The target was a BLUF domain-containing protein from Alteromonas.

Target sequence: MFRLIYVSDVNQDLLDSDALASLLTKARKNNAELDLTGMLLCDYVNFFQVLEGDEQQVRKLFDVIKRDQRHTNVVIVAEESCSDRLFGQWRMGFSSLENVDKQDLSRLNAEEAKALAATYANFHEKS

Starting nanobody, numbered sequentially along the chain: QVQLVESGGGLVQAGGSLRLSCAASGYTKGIFGMGWFRQAPGKEREGVAAMIVTIGLTLYADSVKGRFTISRDKGKNTVYLQMDSLKPEDTATYYCAAIIRSEYSPLPEHWGQGTQVTVSS

All structures and binding changes here came from computational prediction, and none was measured.

The first candidate changed the binder's arginine 101 to proline in CDR3, and against the starting design it likely won on binding. Arg101 had rested against the target's Glu111 and Glu112, forming a salt bridge with the latter. Proline gave up the bridge but kept both neighbors and added target Ala115. A compact, rigid ring apparently suited this helical patch better than a flexible, charged chain. The candidate became the incumbent, the design on which further edits were made.

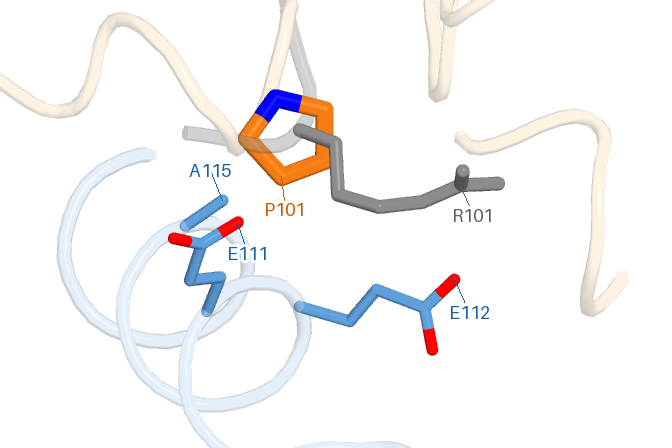
Arginine 101 to proline is shown beside target Glu111, Glu112 and Ala115, with the old side chain gray, the new one orange and the target's residues blue. Throughout, dashed lines are the polar contacts of just the one model drawn; a bond that most other predictions lack is treated as absent in the text.

With glycine 56 changed to tryptophan, leucine 59 to histidine, proline 101 back to arginine and proline 108 to threonine, the incumbent was expected to remain by far the better binder. The candidate could not be placed reliably on the target. It surrendered the proline just gained and put a polar ring where Leu59, in CDR2, had fitted against target Thr119, Tyr120 and Phe123. Both edits were plausible liabilities, although the four effects could not be separated.

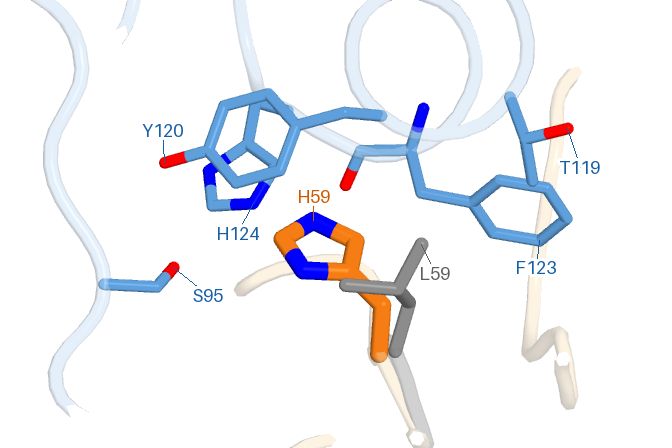
Leucine 59 to histidine is laid onto the earlier design's pose, near target Thr119, Tyr120 and Phe123.

Changing alanine 50 to serine, leucine 57 to isoleucine, leucine 59 to proline and serine 105 to aspartate greatly destabilized the modelled complex. No dependable arrangement emerged. The three CDR2 edits all fell on hydrophobic contacts, including Ala50 against target Phe123 and Leu57 against target Leu97. Proline, which lacks a backbone hydrogen-bond donor, may also have distorted the chain at position 59.

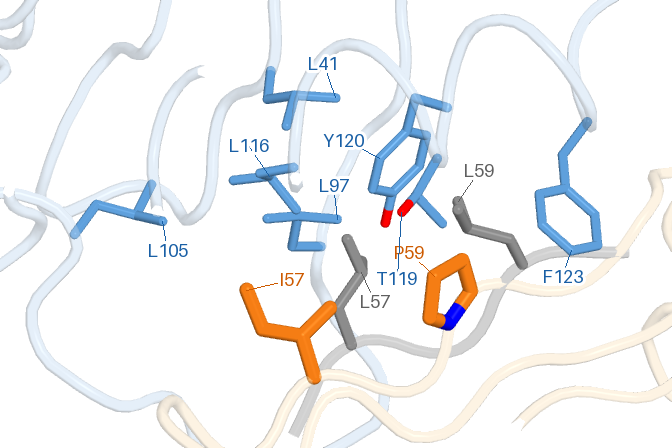
Leucine 59 to proline and leucine 57 to isoleucine appear with target Leu97, Thr119, Tyr120 and Phe123.

For the candidate carrying phenylalanine 32 to leucine, isoleucine 55 to threonine, isoleucine 99 to leucine and proline 106 to glycine, predicted binding strength was lower than the incumbent's. Phe32, in CDR1, had spanned target Leu108, Glu112, Ala115 and Leu116, whereas leucine, in a shifted pose, reached only Glu111 and Ala115. Thr55 lost isoleucine's packing against target Gln103 and Leu116. Leu99 met target Thr119 more fully and Gly106 kept the backbone hydrogen bond to target Asn122, but the thinner hydrophobic coverage seemed to matter more.

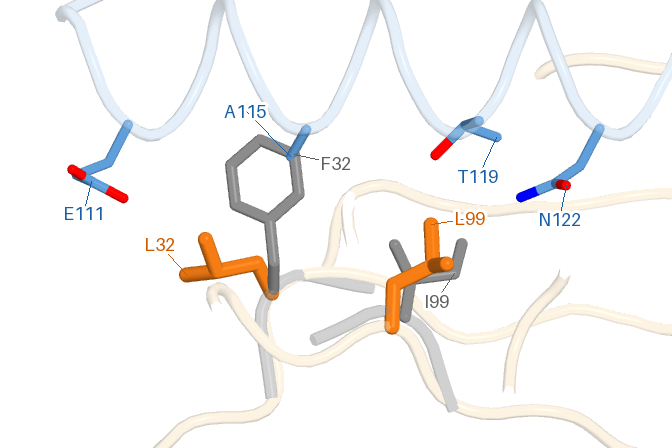
Phenylalanine 32 to leucine and isoleucine 99 to leucine are shown near target Glu111, Ala115 and Thr119, with the old binder laid onto the new pose.

After the single edit of proline 101 to glutamate, the binder was predicted to engage the target far less readily. No credible pose remained to inspect. Proline had sat beside target Glu111 and Glu112, so charge repulsion may have contributed, as may the loss of the ring's close fit.

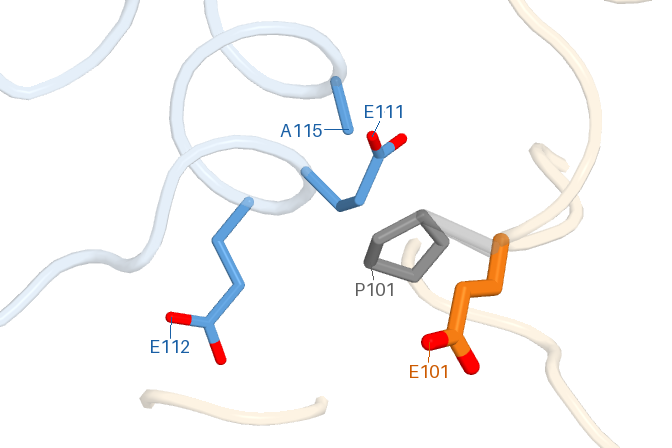
Proline 101 to glutamate is drawn with target Glu111, Glu112 and Ala115.

When threonine 54 to arginine and isoleucine 55 to valine were introduced into CDR2, predicted binding improved. Thr54 had lacked a steady partner, but arginine formed a salt bridge with target Glu112. Val55 kept the contact with target Leu116 and exchanged Gln103 for Leu105 and Leu108, a more hydrophobic setting. Either edit could have outweighed the costs: binder Phe37 left target Asn122, and binder Asp62 approached the like-charged target Glu125. Both edits joined Pro101 in the incumbent.

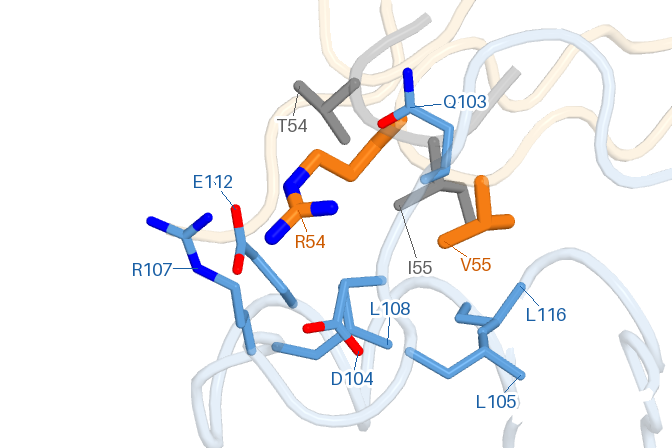
Threonine 54 to arginine and isoleucine 55 to valine appear among target Leu105, Leu108, Glu112 and Leu116.

Against this incumbent, isoleucine 52 to tryptophan with glycine 56 to histidine likely lost on binding. Trp52 touched target Leu116 and Thr119, as isoleucine had. Where glycine had only grazed the target, His56 made a hydrogen bond to target Asp101 and a backbone hydrogen bond to Gln103. However, the binder shifted, drawing Val55 off target Leu105 and Leu116 and bringing Arg54 near target Arg107. The new bonds apparently did not repay the lost packing and the approach of like charges.

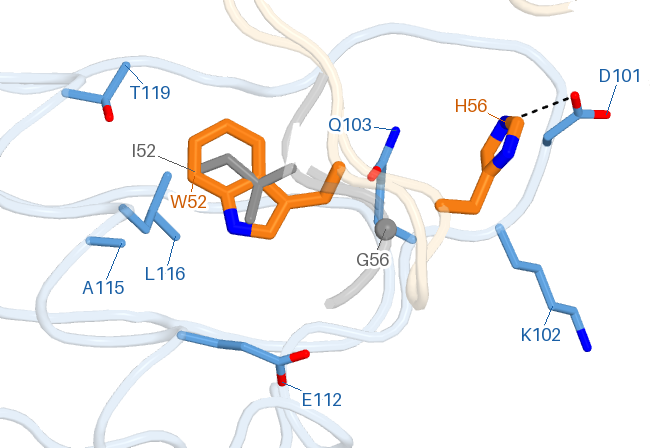
Isoleucine 52 to tryptophan and glycine 56 to histidine are shown near target Asp101, Gln103, Leu116 and Thr119, with the old binder laid onto the new pose.

Changing phenylalanine 32 to tyrosine, valine 53 to isoleucine, leucine 57 to glutamate and proline 101 to leucine left the incumbent much the better predicted binder. The candidate found no convincing placement. A hydroxyl and a charge had entered positions that faced target leucines, and the proline was gone, so several causes were possible.

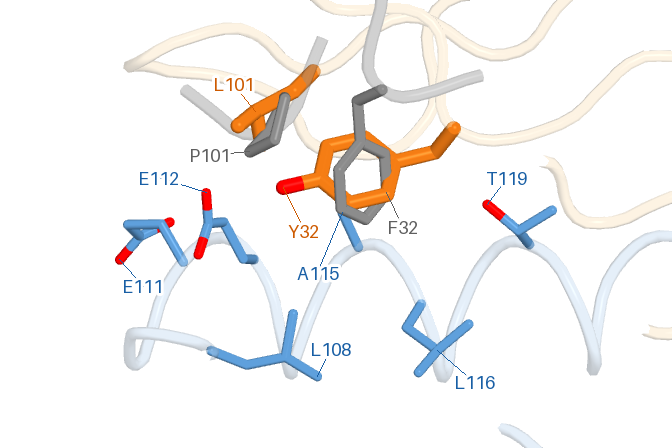
Phenylalanine 32 to tyrosine and proline 101 to leucine are drawn with target Leu108, Glu111, Glu112, Ala115 and Leu116.

The pairing of glycine 56 to glutamate with leucine 59 to phenylalanine destabilized the computed complex. Glu56 only brushed target Val100. Phe59 retained leucine's partners and added target Leu116, but binder Val55 lost its hold on target Leu105, Leu108 and Leu116. A broader contact at one position seemed to have come at a neighbor's expense.

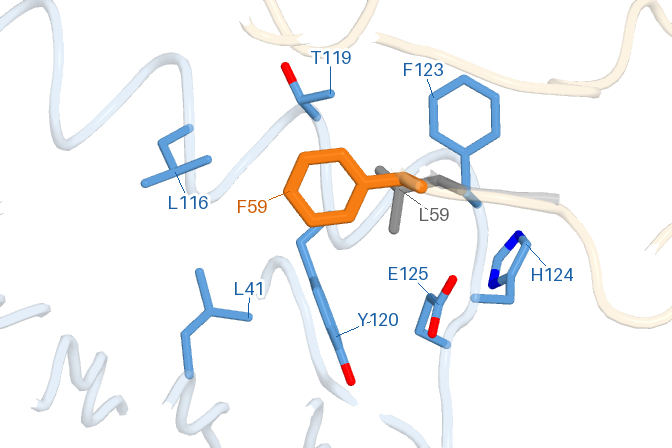
Leucine 59 to phenylalanine appears against target Leu116, Thr119, Tyr120 and Phe123.

With leucine 59 to glycine and isoleucine 99 to valine, expected binding strength fell far below the incumbent's. The complex had no trustworthy geometry. Glycine removed the entire side chain that had met target Thr119, Tyr120 and Phe123, while valine shortened another that touched Thr119. The larger deletion was the likelier cause, though it was not tested alone.

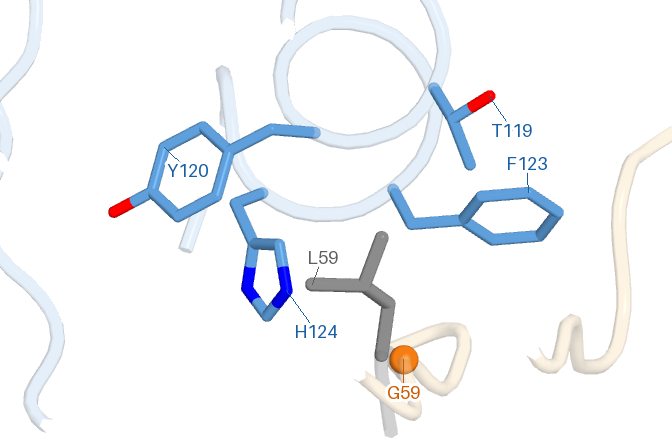
Leucine 59 to glycine is shown beside target Thr119, Tyr120, Phe123 and His124.

Given isoleucine 52 to tryptophan alone, the binder was predicted to bind less readily. The indole found no partners beyond isoleucine's, target Leu116 and Thr119. The pose moved, and although binder Phe37 regained target Asn122, Val55 parted from target Leu116 and Leu59 from target Thr119. In these surroundings, the extra bulk appeared to displace useful contacts.

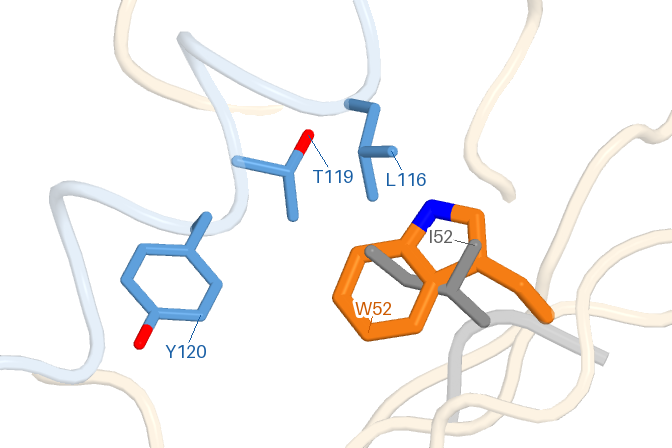
Isoleucine 52 to tryptophan is drawn with target Leu116, Thr119 and Tyr120.

When isoleucine 52 to arginine was introduced instead, modelled binding weakened sharply. The binder's position became too uncertain to assign contacts. A charged group was probably hard to accommodate against target Leu116 and Thr119, neither of which offered a countercharge.

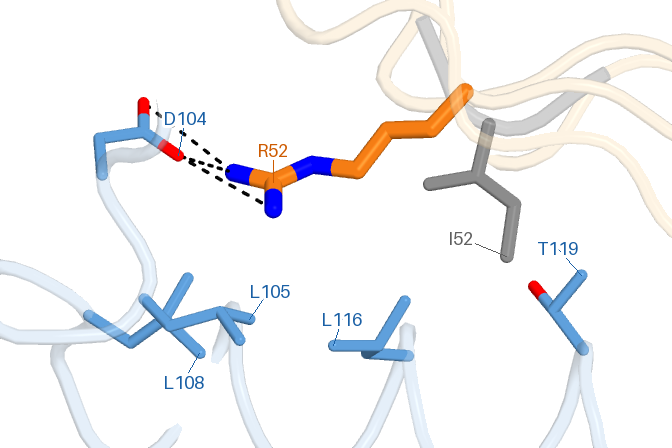
Isoleucine 52 to arginine appears near target Leu105, Leu108, Leu116 and Thr119.

Against the incumbent, proline 101 to glutamine likely lost on binding by a wide margin. Again no reliable complex formed. Because glutamine is neutral, repulsion alone could not explain the sensitivity of this position. Proline may have held CDR3 in a suitable shape, with the original arginine partly making up for its flexibility through the salt bridge to target Glu112.

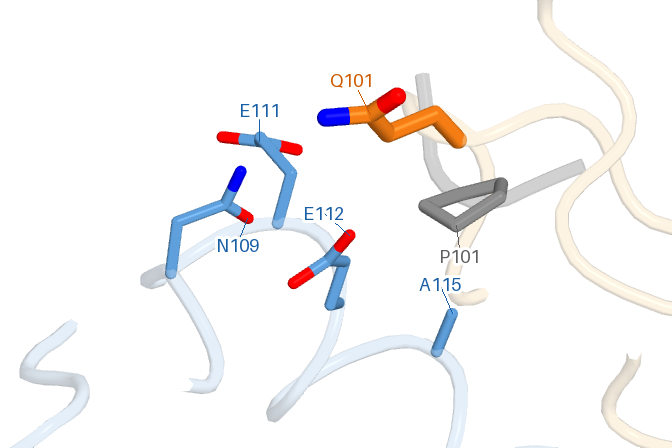
Proline 101 to glutamine is shown with target Asn109, Glu111, Glu112 and Ala115.

With phenylalanine 32 changed to histidine, valine 55 to tryptophan, tyrosine 104 to valine and proline 106 to asparagine, the incumbent was expected to stay far ahead as a binder. In an altered pose, Trp55 gained a hydrogen bond to target Glu112 but lacked valine's contacts with target Leu105 and Leu116, and His32 kept only target Ala115. Binder Tyr104 had lain along target Ala115, Ala118 and Thr119 and hydrogen-bonded to Thr119 and Asn122; valine did none of this. Asn106 also lost the backbone bond to target Asn122. The loosening of CDR3 plausibly added to the losses in the other loops.

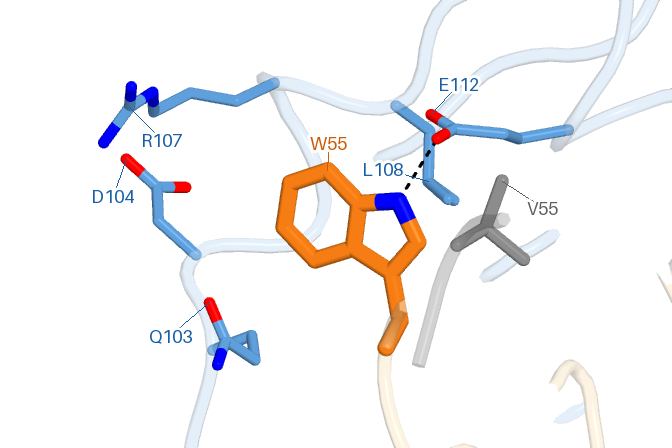
Valine 55 to tryptophan is shown near target Gln103, Arg107, Leu108 and Glu112, with the old binder laid onto the new pose.

On its own, phenylalanine 32 to histidine destabilized the predicted complex. The smaller, more polar ring left phenylalanine's patch and touched only target Glu111. As the binder moved, Ile52 traded target Thr119 for Glu112 and Ala115, and Val55 lost target Leu105 and Leu116. The new contacts seemingly fell short of replacing the old.

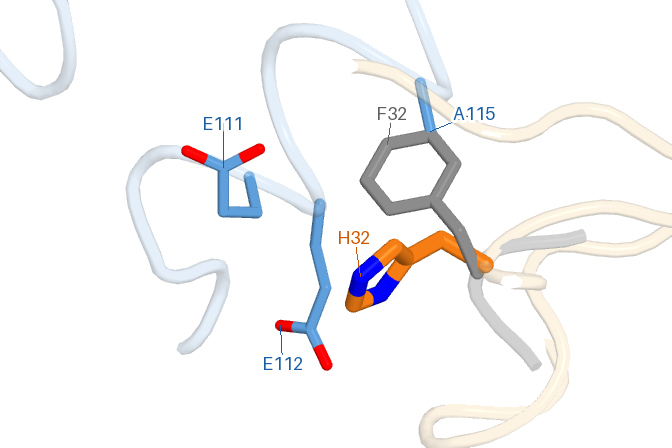
Phenylalanine 32 to histidine appears with target Glu111, Glu112 and Ala115, with the old binder laid onto the new pose.

For the combination of phenylalanine 32 to leucine, glycine 33 to valine, isoleucine 52 to tryptophan and glycine 56 to histidine, computed binding strength was higher than the incumbent's. In a new pose, Trp52 lay across target Glu112, Ala115, Leu116 and Thr119 and hydrogen-bonded to the backbone of Glu112. Leu32 touched target Glu111, Val33 skimmed target Ala115, and His56 met target Asp101. Val55 exchanged the target's leucines for its Arg107, which also came near the like-charged Arg54, while Leu57 picked up target Leu116.

The same two CDR2 edits had lost without the CDR1 pair, so their value depended on context. Shrinking residue 32 may have let tryptophan take over much of phenylalanine's patch, although the role of Val33 was not isolated. All four edits passed into the incumbent.

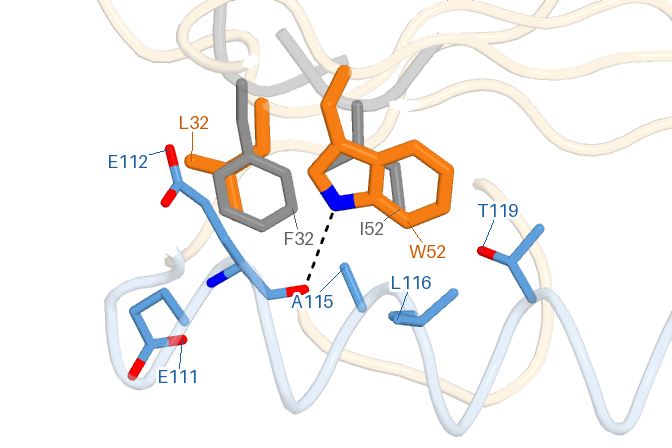
Isoleucine 52 to tryptophan and phenylalanine 32 to leucine are drawn with target Glu111, Glu112, Ala115, Leu116 and Thr119, with the old binder laid onto the new pose.

After isoleucine 99 to valine and serine 105 to glycine, the binder was predicted to bind about as before. Ile99 had only a glancing contact with target Thr119 and Ser105 had no lasting partner, so there was probably little to lose. Binder Pro106 gained a contact with target Ala115 without evident benefit, and the incumbent was retained.

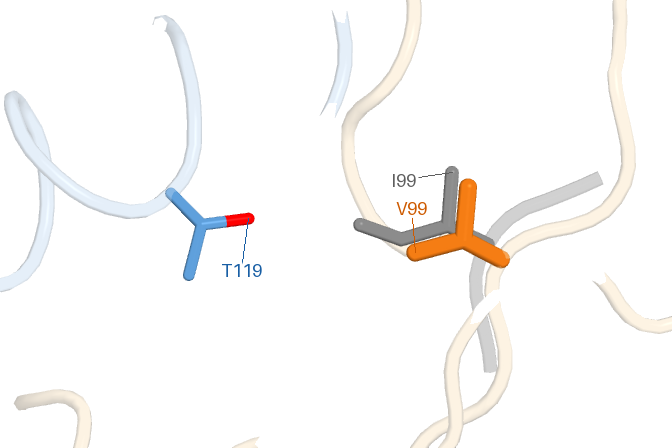
Isoleucine 99 to valine is shown beside target Thr119.

The best design overall thus carried Leu32, Val33, Trp52, Arg54, Val55, His56 and Pro101. It was predicted to bind far better than the starting nanobody, with moderate confidence in the modelled interface.

Final sequence: QVQLVESGGGLVQAGGSLRLSCAASGYTKGILVMGWFRQAPGKEREGVAAMWVRVHLTLYADSVKGRFTISRDKGKNTVYLQMDSLKPEDTATYYCAAIIPSEYSPLPEHWGQGTQVTVSS

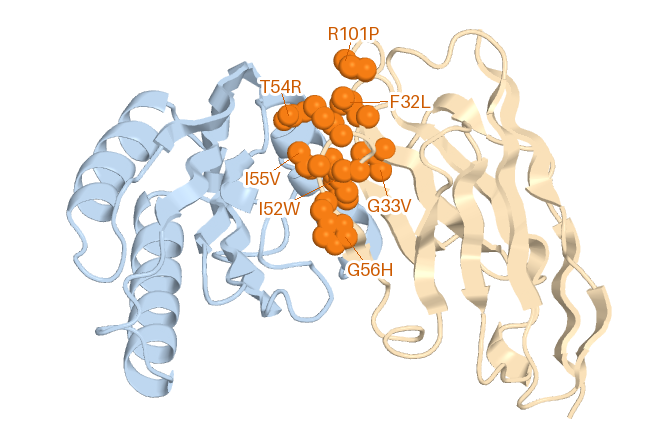
The whole final complex is shown with the target pale blue, the binder pale orange and the side chains that differ from the start as orange spheres.

The predictions favored a binder that covered the target's helical face from Glu111 to Phe123 with well-fitted, mostly nonpolar side chains. At one end they favored leucine at binder position 59, against target Thr119, Tyr120 and Phe123 and supported by the framework's Phe37. Every candidate that replaced this leucine lost, although each carried other edits. At the other end they favored proline at position 101, beside target Glu111. In the middle, target Ala115 and Leu116 were covered either by Phe32 with Ile52 or, better, by Trp52 accompanied by Leu32, Val33 and His56. Arginine at position 54, introduced with valine at 55, supplied a countercharge to target Glu112, and Leu57 added hydrophobic cover.

The predictions disfavored glutamate or glutamine at binder position 101, arginine at 52, histidine at 32, and tryptophan at 52 while CDR1 remained unchanged. They also argued against judging an edit by its own new contacts, since added bulk or hydrogen bonds repeatedly came with the loss of packing nearby.